Target, ribosome maturation factor RimM from Staphylococcaceae: MGIKIGQLVNFHGVKGEVKILSNSDFLEERFAAGNELEIGGETFVIQSYRTHKNFHLLKFEEVSNMNDILHLKGKDVFIEESGEDLDLADNEYHVKDIIGLKVINLDDNTELGKISEVMFTGANDVWVIEGEKEYLIPYIEQVVKTVDIESGIVEITPLEGLLD

Starting design, a 76-residue minibinder: EDELIEMLSKMSKREILRFFVSMMFEAEDDDEFDEIEKMIRKLAKYARKKGNTQYRNAYVTLFLLLNEFKKKRKNQ

The site is a set of RimM strands and loops running from Glu117 to Asp164, which the binder meets with its second and fourth helices. Residues numbered above 100 are the target's, and the rest are the binder's unless stated otherwise. All structures and outcomes here are computed, not measured. Each step modifies the working design, the best so far, and its replacements carry forward only if it ranks higher.

## Step 1

Lys13Tyr/Glu26Asp/Leu64Tyr gives a predicted loss. Leu64, in helix 4, rests against Pro138, Ile140 and Leu159. Tyrosine leaves the first two and hydrogen-bonds to the Glu160 backbone. The pose shifts, and Leu17 loses Val126 and Leu136, so the new bond may not repay the disturbed packing.

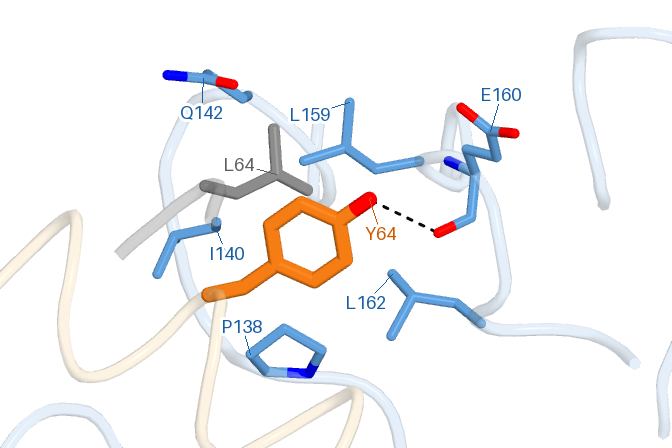
Leu64Tyr near Pro138, Ile140, Leu159 and Glu160, with the old side chain gray, the new one orange and target residues blue. Only one of the repeated predictions is pictured each time, with dashes for its possible hydrogen bonds; some don't hold up in repeat predictions, and the text doesn't count them.

## Step 2

Leu17Gly/Glu26Gln/Glu68His ranks far lower. No reliable pose emerges, so only the old contacts offer clues. Leu17, in helix 2, covers the nonpolar Met119, Val126 and Leu136, which glycine has no side chain to do. Glu68 also gives up its place beside Asn124 and Ile140.

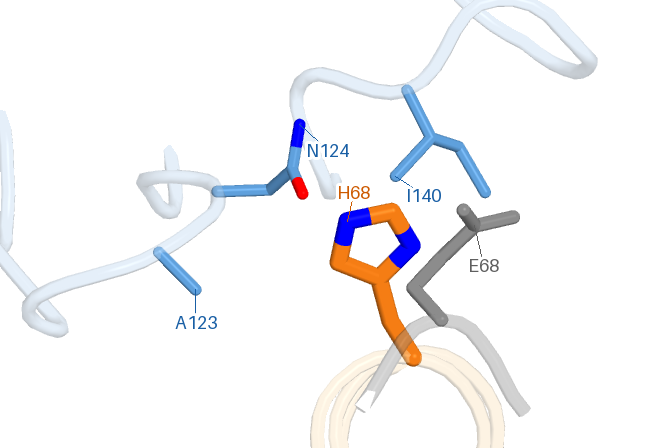
Glu68His with Ala123, Asn124 and Ile140.

## Step 3

A predicted loss follows Glu28Asp/Glu68Asp/Arg73His. Asp28 keeps a loop salt bridge to the target's Lys53, and position 73 has no lasting contact either way. Asp68 hydrogen-bonds to Asn124 but no longer reaches Ile140. Both acids keep their charge, so the shorter reach may be the cost.

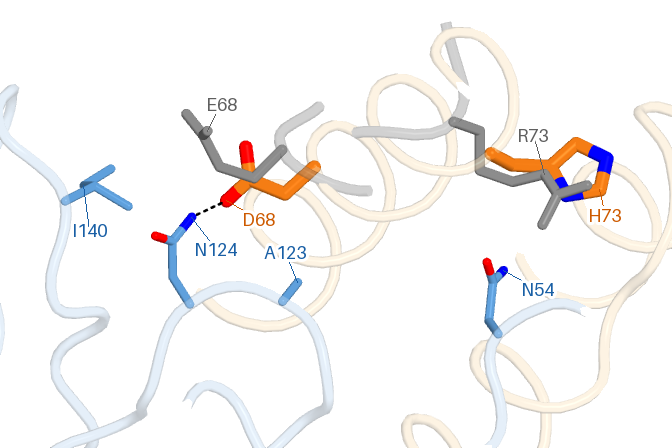
Glu68Asp/Arg73His near Ala123, Asn124 and Ile140.

## Step 4

Leu17Asp/Arg18Gln/Leu65Thr brings a large predicted loss, and the complex cannot be modelled with confidence. Aspartate would put a charge on the nonpolar patch under Leu17, while glutamine cannot reproduce Arg18's salt bridge to Glu117. Threonine also shortens the side chain facing Val126.

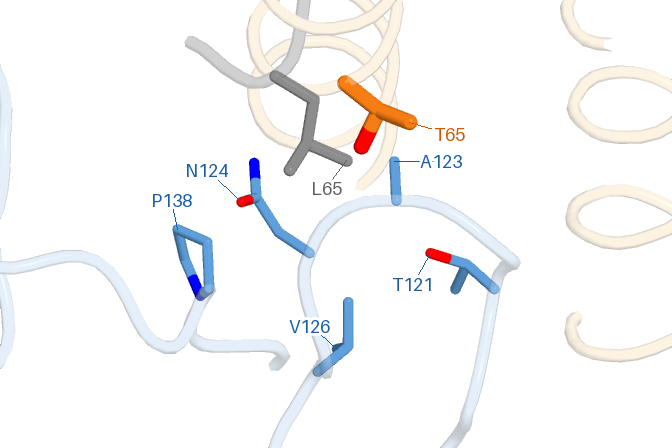
Leu65Thr with Thr121, Asn124 and Val126.

## Step 5

Glu26Lys/Glu28Asp/Leu65Tyr ranks much lower, again without a dependable pose. Leu65 fits among Thr121, Asn124 and Val126, where an aromatic ring may be too bulky. The charge reversal at 26 and the shorter acid at 28 could also contribute.

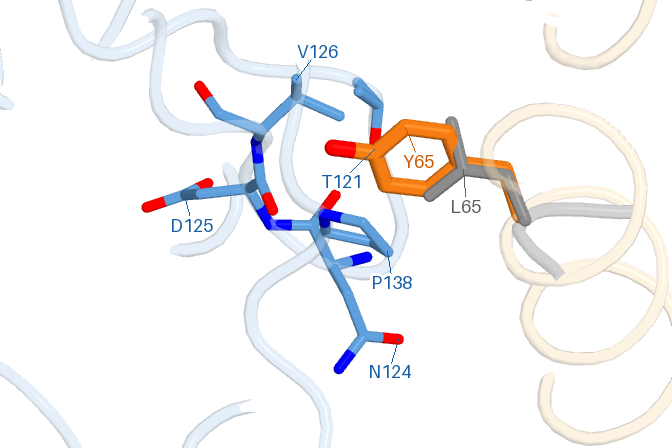
Leu65Tyr, laid onto the earlier pose, near Thr121, Asn124 and Val126.

## Step 6

With Gln54Arg/Leu64Asp/Glu68Asp, the predicted loss is large. Arg54 finds no steady partner. Asp64 keeps Pro138 and bonds to Asn124, but abandons Ile140 and Leu159, and Asp68 leaves Ile140 too. This nonpolar surface probably suits hydrocarbon better than a pair of short acids.

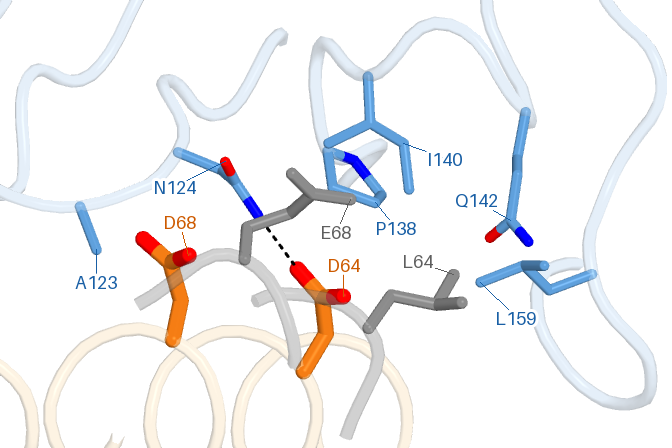
Leu64Asp/Glu68Asp near Asn124, Pro138, Ile140 and Leu159.

## Step 7

Lys13Asn/Arg14Lys/Glu26Lys ranks about level with the working design. In helix 2, Asn13 loses lysine's bond to the Glu134 backbone. Lys14 keeps the salt bridge to Glu117 but not the one to Glu134, and Lys26 leaves the target's Phe55. The lost contacts appear dispensable here.

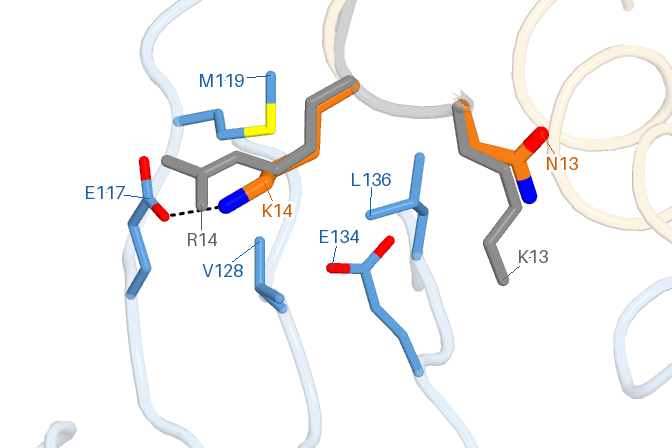
Arg14Lys/Lys13Asn with Glu117, Met119 and Glu134, the old binder laid onto the new pose.

## Step 8

Lys13Arg/Arg14Gln/Glu26Leu produces a large predicted loss. Arg13 forms a salt bridge with Glu134, and Leu26 stays on the target's Phe55, but neutral Gln14 gives up both of arginine's bridges. Asn57 also loses its bond to the Leu136 backbone. Set beside step 7, this suggests that a positive charge at 14 matters.

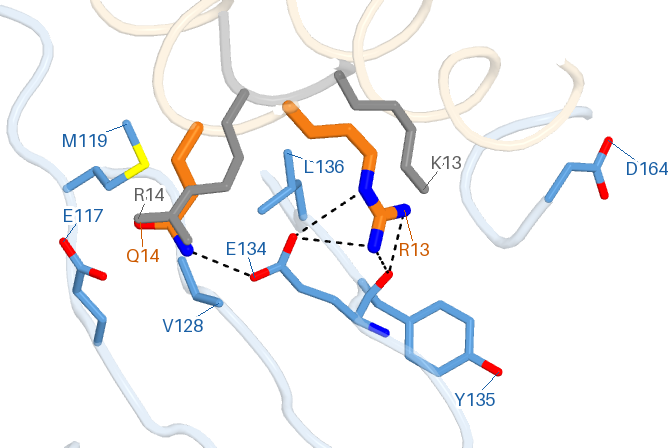
Arg14Gln/Lys13Arg near Glu117, Met119, Glu134 and Leu136.

## Step 9

Leu17Tyr/Arg18Met/Glu26Tyr falls far lower in rank, and its placement on RimM is uncertain. Tyrosine may crowd the space leucine fills. Methionine could still lie against Met119, but has no charge to offer Glu117.

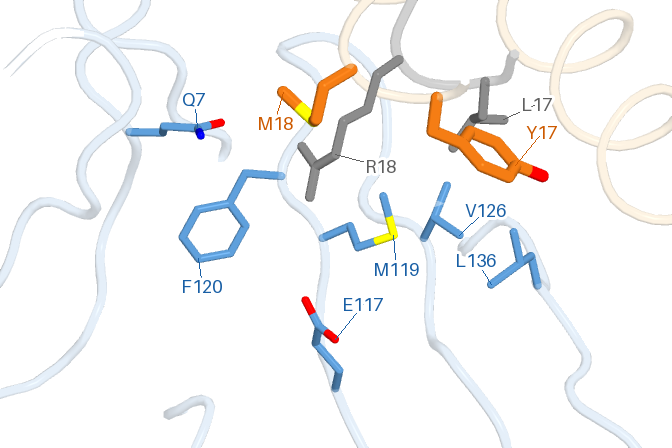
Leu17Tyr/Arg18Met with Glu117, Met119, Val126 and Leu136.

## Step 10

Lys13Asn/Leu64Met/Leu65Thr leaves the ranking essentially unchanged. Flexible, nonpolar Met64 retains leucine's partners and adds Val143. Thr65 trades contact with Val126 for a hydrogen bond to Asn124. Since threonine is tolerated here, the loss in step 4 more likely comes from positions 17 and 18.

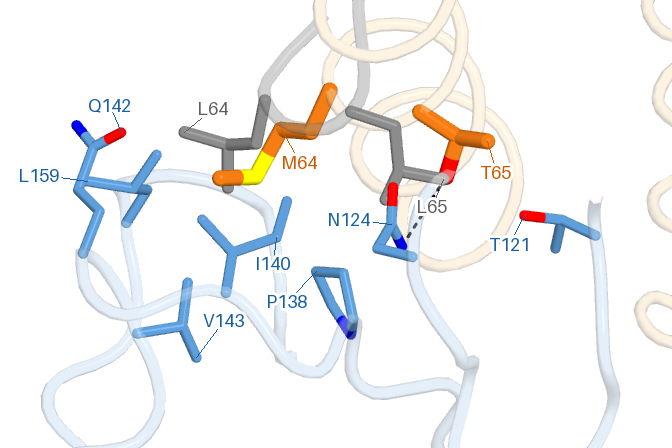
Leu64Met/Leu65Thr near Asn124, Pro138, Ile140 and Val143.

## Step 11

Arg14Leu/Arg18Ser/Phe69Asn ranks lower. Leu14 lies against Met119, but neither it nor Ser18 can form a salt bridge, leaving Glu117 without either arginine. Asn69 only grazes the Thr121–Ala123 loop that phenylalanine covers. Lost charge pairing and lost packing may both count.

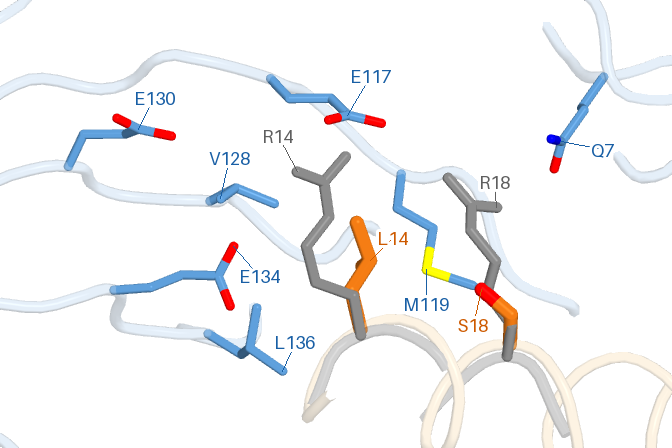
Arg14Leu/Arg18Ser with Glu117, Met119 and Glu134.

## Step 12

For Leu17Gly/Glu26Leu/Lys72Glu, the result is a large predicted loss. Gly17 hardly reaches Met119 and loses Val126 and Leu136, supporting the reading of step 2. Leu26 moves to the target's Val9, and Glu72 lacks lysine's hydrogen bond to the Gly122 backbone.

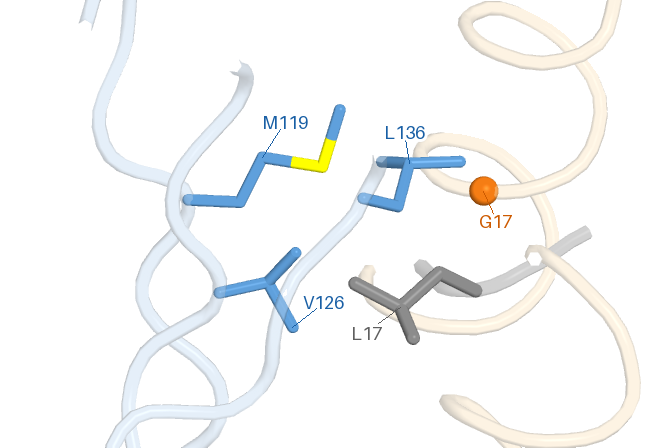
Leu17Gly with Met119, Val126 and Leu136.

## Step 13

Leu17Trp/Arg18Val/Glu68Thr ranks far lower and yields no trustworthy pose. Tryptophan is hydrophobic but much larger than leucine, so it may not fit. Valine meanwhile removes a charged partner for Glu117, and threonine shortens position 68.

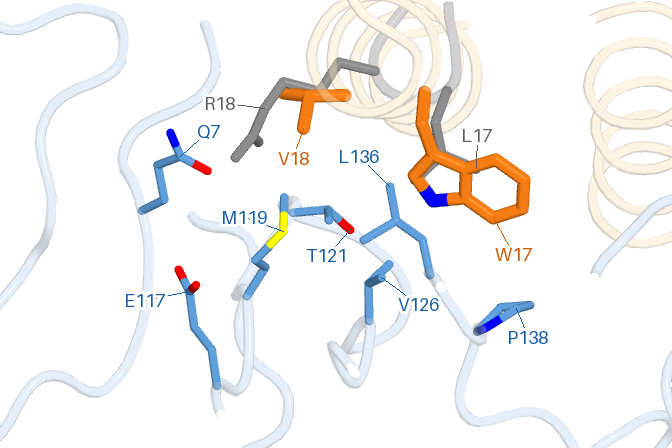
Leu17Trp/Arg18Val near Glu117, Met119, Val126 and Leu136.

## Step 14

Glu1Asp/Leu4Ile/Leu64Ile gives a predicted gain and becomes the working design. Positions 1 and 4 have no steady target contact. Ile64, branched closer to the backbone, stays on Pro138 and Ile140 but loses Leu159. Elsewhere, Phe25 settles on the target's Val9, and Glu28 loses its salt bridge. These contacts do not clearly explain the gain.

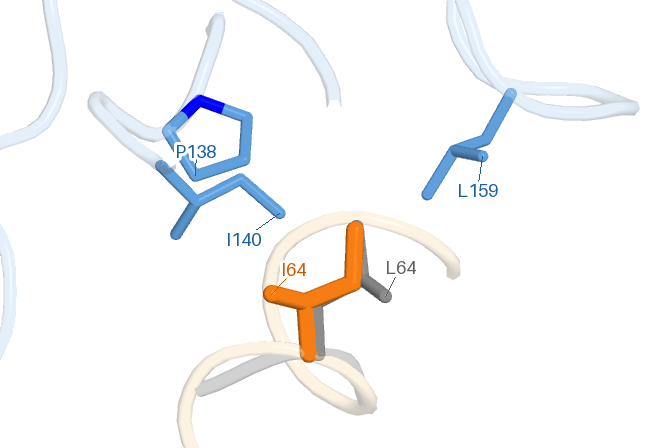
Leu64Ile with Pro138, Ile140 and Leu159, the old binder laid onto the new pose.

## Step 15

Thr53Asp/Gln54Ala/Ala58Ser ranks lower than the new working design. Loop positions 53 and 54 at most brush Asp164, and position 58 only skims Leu136. Such marginal contacts leave the loss unexplained, though serine generally favors a helix less than alanine does.

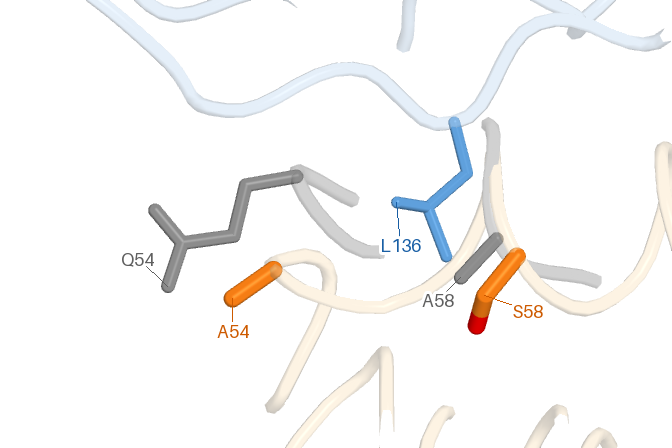
Ala58Ser/Gln54Ala with Leu136.

## Step 16

A large predicted loss accompanies Phe25Met/Gln54Ile/Leu65Phe. Met25 touches more of the target, including its Leu21 and Phe55, while Ile54 has no stable partner. Phe65 adds Ala123, but Thr61 loses Val126 and Asn57 loses Tyr135. As in step 5, a ring at 65 may be too big, here perhaps unsettling helix 4.

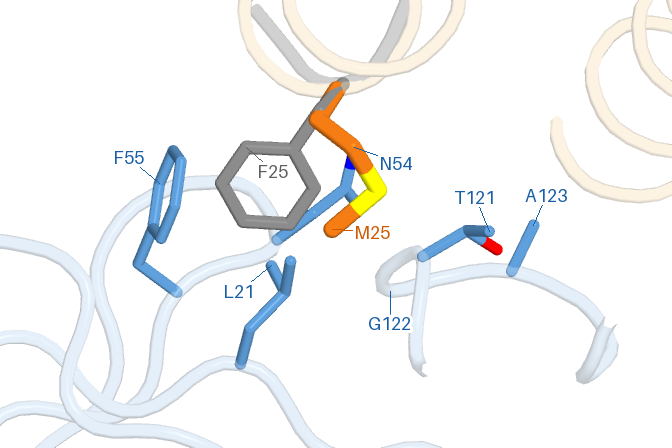
Phe25Met near the target's Leu21, Asn54, Phe55 and Gly122, the old binder laid onto the new pose.

## Step 17

Thr61Ile/Phe69Arg/Gln76Met ranks much lower. Thr61, in helix 4, hydrogen-bonds to the Leu136 backbone and touches Val126 and Pro138. Isoleucine finds nonpolar partners but has no hydroxyl for that bond, and loses Pro138. Arg69 leaves Gly122 and Ala123, and Met76 makes no lasting contact. The changes at 61 and 69 are both plausible causes.

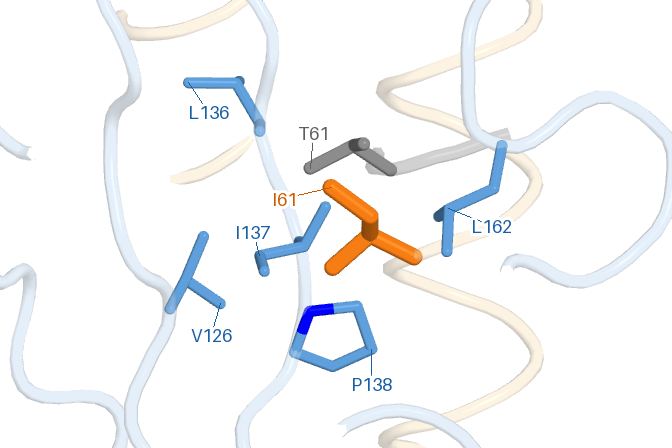
Thr61Ile with Val126, Leu136, Pro138 and Leu162.

## Step 18

Arg14Lys/Phe25Arg/Lys72Gln ranks higher, and all three replacements carry forward. Lys14 drops the bridge to Glu134 but keeps Glu117, Met119 and Val128. Arg25 exchanges packing on the target's Val9 for a hydrogen bond to the Thr121 backbone. Gln72 bonds to the Gly122 backbone, which Lys72 only grazes in the preceding working design. Exposed loop backbone suits such polar side chains, so the two bonds may explain the predicted gain, though neither is tested alone.

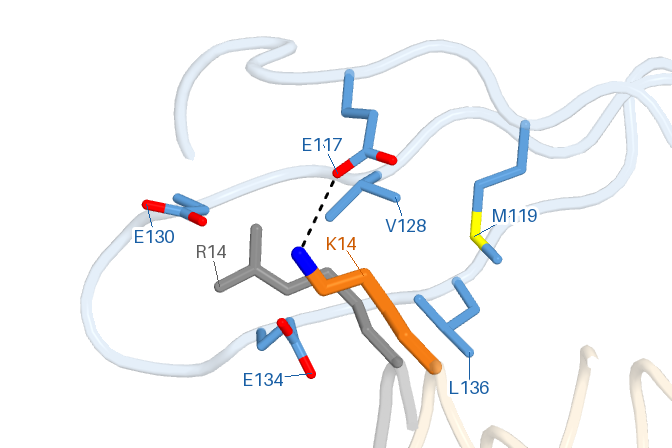
Arg14Lys with Glu117, Met119, Val128 and Glu134.

## Step 19

Lys13Asn/Asn57Arg/Gln72His ends in a large predicted loss. Asn57, in helix 4, bonds to the backbones of Leu136 and Leu162. Arginine swaps these for bonds to Glu134 and Asp164 and brings its positive charge close to Lys133. His72 touches Ala123 but loses the Gly122 bond. Because Asn13 is tolerated in steps 7 and 10, positions 57 and 72 are the likelier causes.

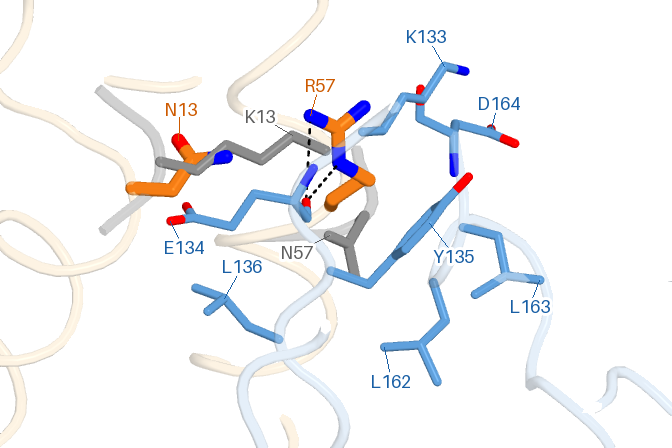
Asn57Arg/Lys13Asn near Lys133, Glu134, Leu136, Leu162 and Asp164.

## The final design

The best design comes from step 18 and carries Glu1Asp/Leu4Ile/Arg14Lys/Phe25Arg/Leu64Ile/Lys72Gln. It ranks higher than the start, and its interface is predicted with confidence.

Final sequence: DDEIIEMLSKMSKKEILRFFVSMMREAEDDDEFDEIEKMIRKLAKYARKKGNTQYRNAYVTLFILLNEFKKQRKNQ

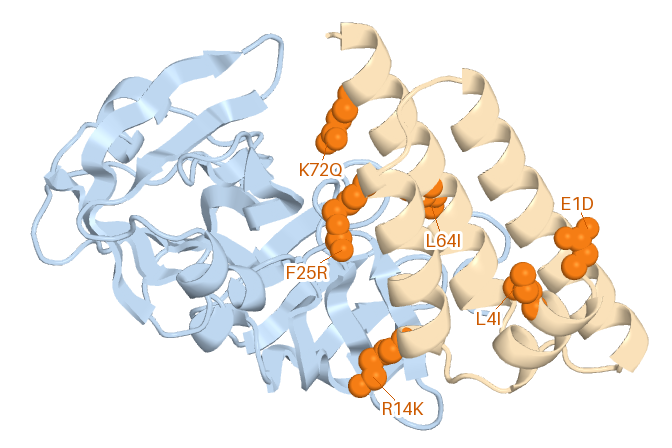
The whole final complex, with the target pale blue, the binder pale orange and side chains that differ from the start as orange spheres.

Since replacements always come in threes, the preferences at single positions are inferences. On helix 2, the predictions favor leucine at 17, over Met119, Val126 and Leu136, with positive side chains at 14 and 18 to pair with Glu117. On helix 4, they favor compact polar residues, Asn57 and Thr61, that bond to the Leu136 backbone. Position 64 suits a medium-sized nonpolar side chain against Pro138 and Ile140, and position 65 takes leucine or threonine. Around the Thr121–Asn124 loop, the favored design keeps Glu68 and Phe69 and adds the hydrogen-bond donors Arg25 and Gln72.

The predictions disfavor glycine, aspartate or a large ring at 17, uncharged residues at 14 or 18, tyrosine or aspartate at 64, aromatic rings at 65, and arginine at 57, beside the target's Lys133.